A minibinder against a Planctomycetota phosphohistidine phosphatase

The starting design is a 69-residue minibinder with no well-defined position on its target, a phosphohistidine phosphatase from a Planctomycetota bacterium. The structures described here, like every effect on binding, come from computation and not from experiment.

Target: MMIRWMLLRHAKSDWADSSLEDKERPLNPRGKKAAWSMGQKLAQNDLIPERILCSTALRTVQTLQGILQTLSQYSQRGVPEIVPEILFFDELYLANPETIVRVAQANHGGRSSLMCIGHNPGMELLASGLSAQEIEMKTAHLIVFEKQSEKPADWGNASEMYKGWKMTENLRGEGEGGQER

Starting design: MKKLTLIEILAWFIDEIAEKIAKKKGSKEIKINLKDLLGQSKEIKKFLKKIANSDPKTAKKEIKKFLKK

The two are predicted to dock like this:
């Protein structure tokens, strides 16, 4: 039996308005396009998660917004398909790897696929720890980890969530190419 | 008119949340919709299913009412 843990860094932010609090900073136009592209990639690769844990920062919420908008275009006949359960956490805002793991362990809800949408450096540090190699996560970058479990949806305790993962996808939303913020 | 998929309704739900967060830069608003989503995913699924047969205009209005709390 397989469980899937998906780590997504938010898409590119808009820095034009210096009066904004960081948590209020929106995506720029390229970031919105990248979020839409990520939704297409999720649908095309059969990677729509059963549950999404999203930081409360506007840029992470807008990344999710773009994903859902494009997923809605991939619906067949308007009939329901996988509909992600979505939960928002202030704790995921600029979270370090330990916090991301704790939130995921506490909130996977017994699902077999889970996406966390958050921020660097915590996201890329966690991805590097899970893969045992140095991973750079740019904006709108999705890393997919899969692990075999003996029981259905057995995520284990927090220490077990650091072990046994295989990276199976490394995808990026299309928008601006390589430059981030 | 076509009926809405659950994904389309969920996307509109997220659109309203994003808009409320964006407007908050000039005011202190809305933790309620985030809290509702965090603790009440079953309730949200039930609500989405209820309005899935609504026309798009009615569905969007009901979503705005749901998030006003």
């Amino acid at each position: 039996m397989m469980i899937r843990w998906m780590l997504l860094r938010h898409a590119k932010s808009d820095w034009a308005d210096s009066s904004l609090e960081d948590k209020e900073r929106p995506l720029n136009p390229r970031g919105k396009k990248a979020a839409w592209s990520m939704g297409q990639k999720l649908a095309q690769n059969d990677l729509i998660p059963e549950r999404i844990l999203c930081s409360t920062a506007l840029r992470t919420v807008q990344t999710l917004q773009g994903i859902l908008q494009t997923l809605s275009q991939y619906s067949q006949r308007g009939v329901p398909e996988i509909v992600p359960e979505i939960l928002f956490f202030d704790e995921l805002y600029l979270a370090n790897p330990e916090t991301i793991v704790r939130v995921a362990q506490a909130n996977h809800g017994g699902r077999s696929s889970l996406m966390c949408i958050g921020h660097n450096p915590g996201m890329e540090l966690l991805a590097s720890g899970l893969s045992a190699q140095e991973i750079e996560m740019k904006t709108a970058h999705l890393i997919v980890f899969e692990k075999q479990s003996e029981k259905p949806a057995d995520w284990g305790n927090a220490s077990e969530m650091y072990k046994g993962w295989k990276m199976t996808e490394n995808l990026r939303g299309e928008g601006e190419g390589g430059q981030e913020r | 008119m076509k009926k809405l998929t659950l994904i389309e309704i969920l996307a509109w739900f997220i659109d309203e949340i994003a808009e409320k967060i964006a407007k908050k830069k000039g005011s202190k608003e809305i933790k309620i919709n985030l809290k509702d989503l965090l603790g009440q995913s079953k309730e949200i699924k039930k609500f989405l299913k209820k309005i899935a047969n609504s026309d798009p205009k009615t569905a969007k209005k009901e979503i705005k009412k749901f998030l006003k709390k």

Each variant mutates the working design, the best binder up to that point, and is compared with it.

L6Y, in the binder's first helix, is predicted to diminish binding. Neither the leucine nor the larger, aromatic tyrosine gives a settled placement, so contacts cannot explain the difference. L6 stays.

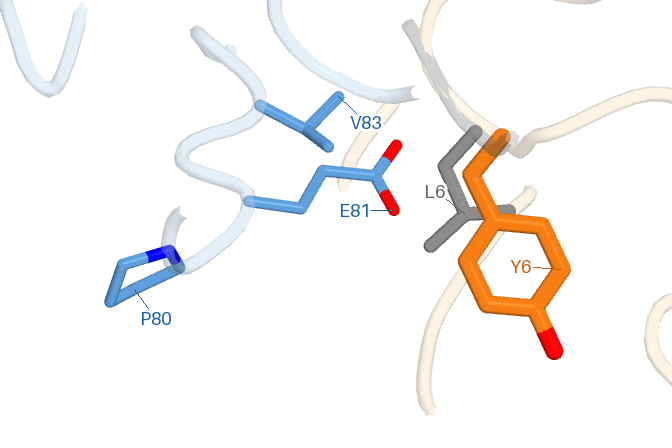
L6Y near target P80, E81 and V83, with the old side chain gray, the new one orange and target residues blue. The close-ups each come from a single predicted structure, whose polar contacts are dashed; a bond that most other predictions lack is treated as absent in the text.

E19D and A22Q in the first helix, with S41N in the third, are predicted to boost binding. The binder now takes a defined position, in which the longer Q22 reaches target L58, while D19 and N41 have no consistent partner. No single mutation can be credited, and all three enter the working design.

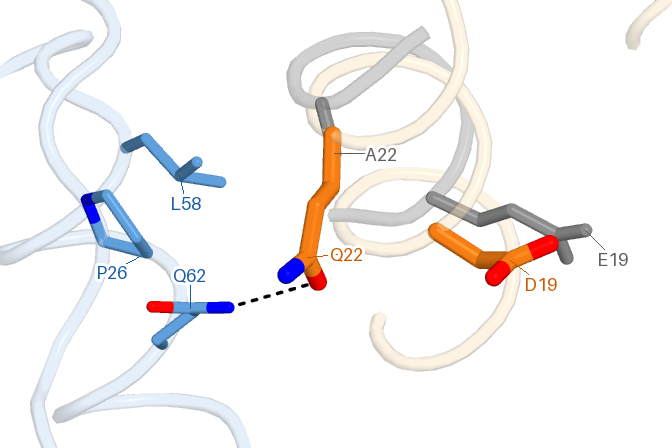
A22Q and E19D, with target P26, L58 and Q62.

With L10N, predicted affinity falls. Binder L10 rests against target L68 and I86, and with asparagine the placement becomes uncertain again. A small polar amide is probably a poor match for these two hydrophobic side chains. The leucine is kept.

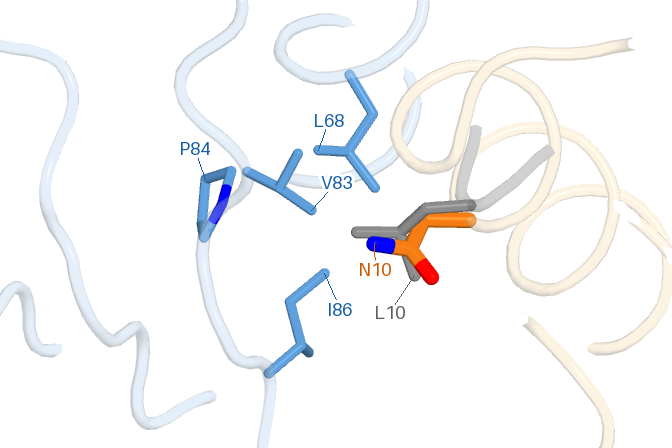
L10N beside target L68, V83, P84 and I86.

L6E raises predicted affinity and is carried forward. The glutamate lies against target V83, as the leucine did. Its methylene groups can supply some nonpolar contact, but no new partner explains the gain.

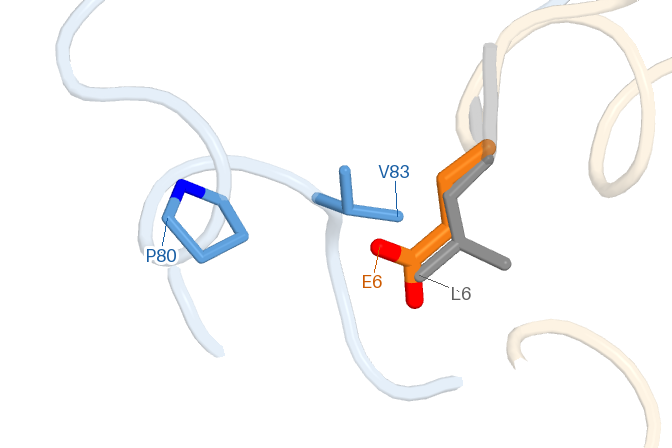
L6E with target P80 and V83.

I14P is predicted to diminish binding sharply and is discarded. Binder I14 touches target L64, Q65, L68 and F88, whereas the proline variant has no reliable placement. Proline lacks the amide hydrogen needed within a helix, so it probably distorts the first helix as well as removing a central hydrophobic side chain.

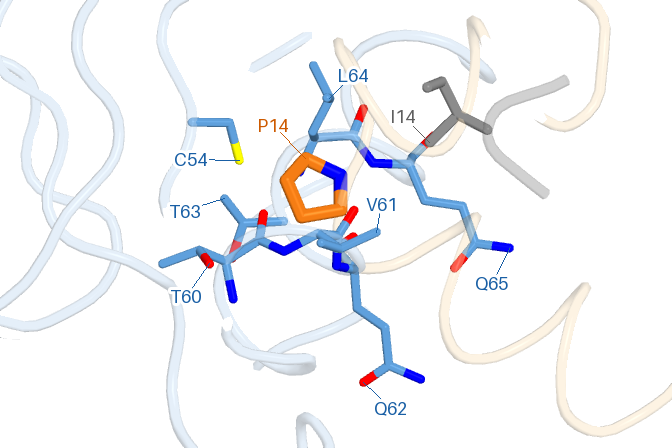
I14P, laid onto the earlier design's pose, with target C54 and T60 through Q65.

Predicted affinity falls steeply when L10E is combined with Q22H. The old side chains met target L68 and I86 from position 10 and target L58 from position 22, and the variant has no dependable position at all. A charge facing hydrophobic residues is a plausible cause, although this pair cannot separate the two effects. Neither mutation is kept.

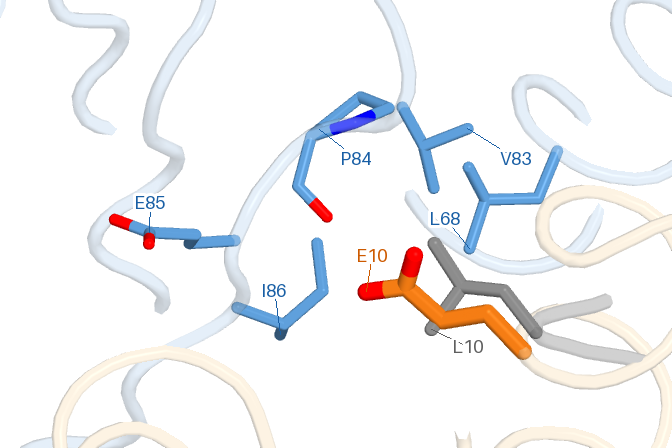
L10E, laid onto the earlier design's pose, near target L68 and V83 through I86.

L38G, in the third helix, is predicted to boost binding and joins the working design. The leucine lay against target F88 and F89, while the glycine only grazes target T56, F88 and D90. Neighboring binder L37, however, gains contact with target F88. Removing one bulky side chain may let the next settle against the aromatic ring.

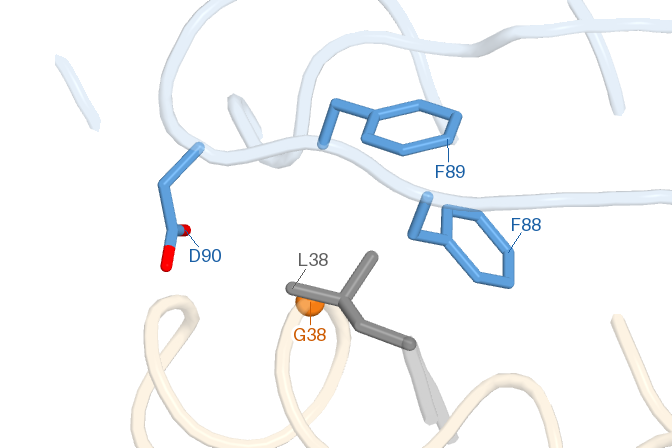
L38G beside target F88, F89 and D90.

L37D lowers predicted affinity. The binder's leucine loses its contact with target F88, and the aspartate finds no lasting partner. A short, charged side chain is presumably unable to cover the ring as leucine does, and L37 remains.

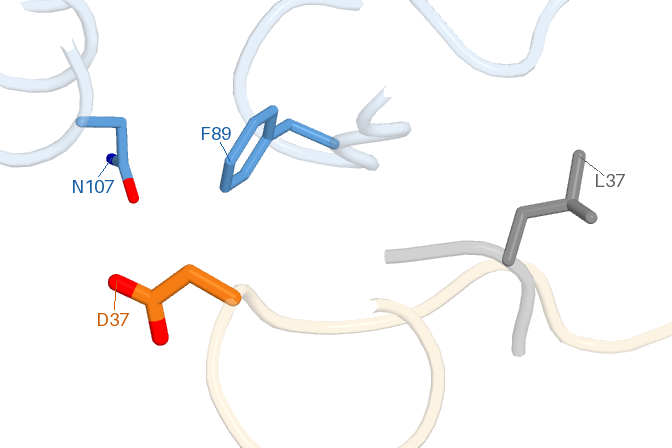
L37D, with the old binder laid onto the new pose, and target F89 and N107.

L10E, this time alone, brings a large fall in predicted affinity. The glutamate retains the leucine's contact with target I86 but loses L68, and the binder shifts. Binder D15 comes against target Q65, but hydrogen bonds now present in the working design break, from binder Q22 to target Q62 and from binder N41 to the backbone of target F88. The likely cause is the cost of placing a carboxylate on a nonpolar patch. The mutation is rejected.

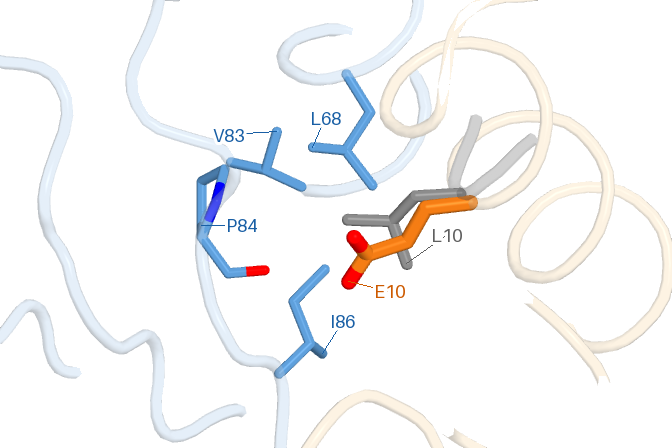
L10E with target L68, V83, P84 and I86.

I44H, in the third helix, is predicted to diminish binding greatly. The isoleucine leans on target F88, whereas histidine keeps no regular contact and the binder moves. Binder I14 and L37 find target I86, the latter through a backbone hydrogen bond, but binder Q22 and N41 lose their hydrogen bonds, and N41 also leaves target L87. Aliphatic contact at position 44 seems to help hold the arrangement, and I44 stays.

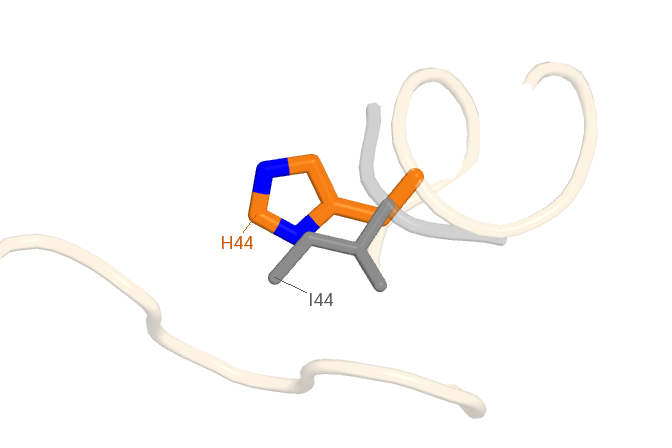
I44H, with the old binder laid onto the new pose and no target residue close enough to draw.

Predicted affinity rises markedly with I21L in the first helix and I32G in a loop, and both are adopted. Binder L21 meets target L58 as isoleucine did, and position 32 stays free of persistent target contact. Binder K45 moves away from the like charge of target R111, but binder D36 approaches the like charge of target D90, and binder L34 leaves target T56. These mixed changes do not account for so large a gain. Leucine's greater helix propensity or glycine's flexibility may contribute, but neither mutation is tested alone.

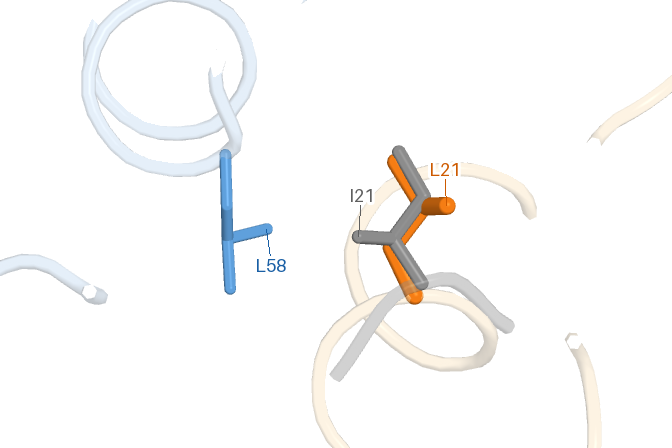
I21L beside target L58.

Together, D15E and L37M are predicted to diminish binding. Binder D15 hydrogen-bonds to target Q65 and Q69, while the longer glutamate merely rests against Q65. Methionine keeps the leucine's contact with target F88 but not T56. Binder E8 and L34 gain contacts and D36 moves away from target D90, yet binder N41 and I44 lose their hold on target F88, and binder K45 nears target R111 again. Side-chain length may matter at either site, and both mutations are dropped.

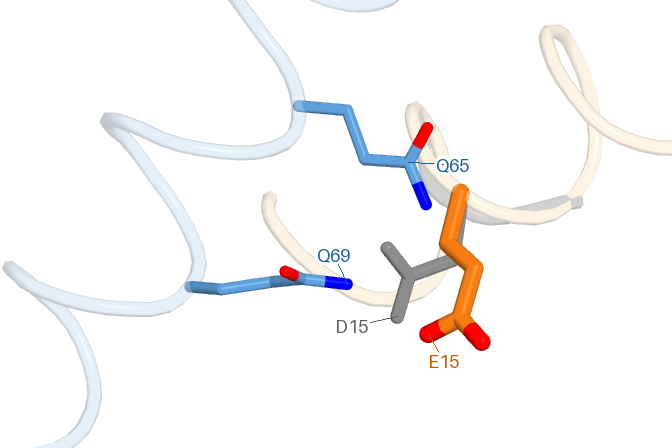
D15E with target Q65 and Q69.

The combination of L10H, A18L and K45N lowers predicted affinity. Histidine, like glutamate at this position, touches target I86 but loses L68. Binder L18 extends alanine's contact with target Q65 to V61 and Q62. Binder N45 gives up lysine's salt bridge to target E85, lying against that residue and hydrogen-bonding to the backbone of target I86. Despite gains elsewhere, including a salt bridge from binder K31 to target E21, binder I14 loses target L64, and binder L21 and Q22 lose target L58. The first helix may sit less well, though no one mutation can be blamed. None is retained.

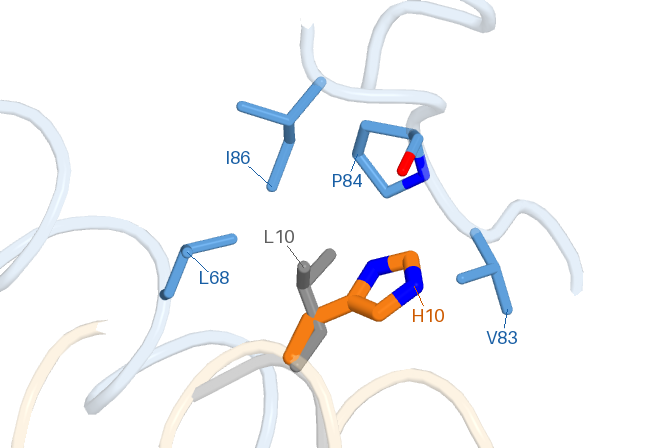
L10H near target L68, V83, P84 and I86.

E6K is predicted to diminish binding severely. Lysine preserves the contact with target V83 and adds a backbone hydrogen bond to target E81. Farther away, binder L21 and I30 gain contacts, while binder L37 loses target F88 and binder N41 loses target L87. Glutamate may be favored because negative charge suits the start of a helix, but the local contacts do not explain the loss. E6 is kept.

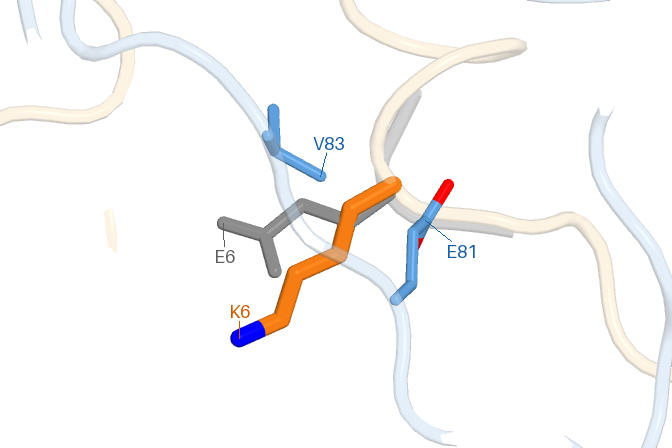
E6K beside target E81 and V83.

K45H leaves predicted affinity essentially unchanged. Lysine's salt bridge with target E85 gives way to a glancing histidine contact, which suggests that this ion pair contributes little. The working design keeps K45.

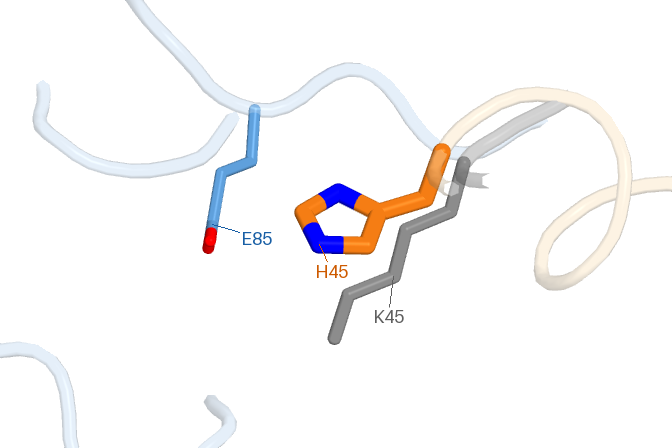
K45H with target E85.

The best design overall is the one completed by I21L and I32G, which also carries L6E, E19D, A22Q, L38G and S41N. It has a well-defined modelled interface and a predicted affinity far above that of the start.

Final design: MKKLTEIEILAWFIDEIADKLQKKKGSKEIKGNLKDLGGQNKEIKKFLKKIANSDPKTAKKEIKKFLKK

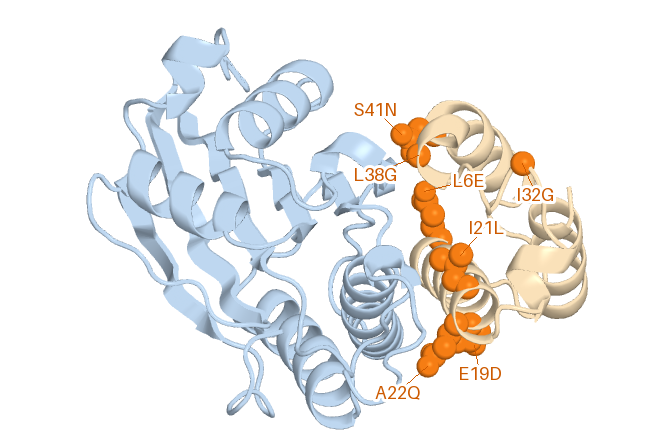
The final complex, with the target pale blue, the binder pale orange and side chains that differ from the start as orange spheres.

The predictions favor a binder that covers a hydrophobic surface formed by the target's helical L64 and L68 and its strand residues I86 and F88. In the binder's first helix, this calls for aliphatic side chains at L10 and I14, flanked by I7 and A11. The third helix contributes L37 and I44, both against target F88, and does better with glycine than with leucine at position 38. Binder L21 and Q22 cover target L58.

Around this core, the favored design places hydrogen bonds from binder E8 to target Q76, D15 to target Q65 and Q69, Q22 to target Q62, and N41 to the backbone of target F88, although their individual worth is not isolated. Glutamate is the preferred residue among those tried at binder position 6, while the salt bridge from position 45 appears dispensable. The predictions argue against polar or charged replacements at binder positions 10, 37 and 44, proline at 14, and lysine or tyrosine at 6. They also give little reason to seek extra peripheral contacts at the expense of the hydrophobic core.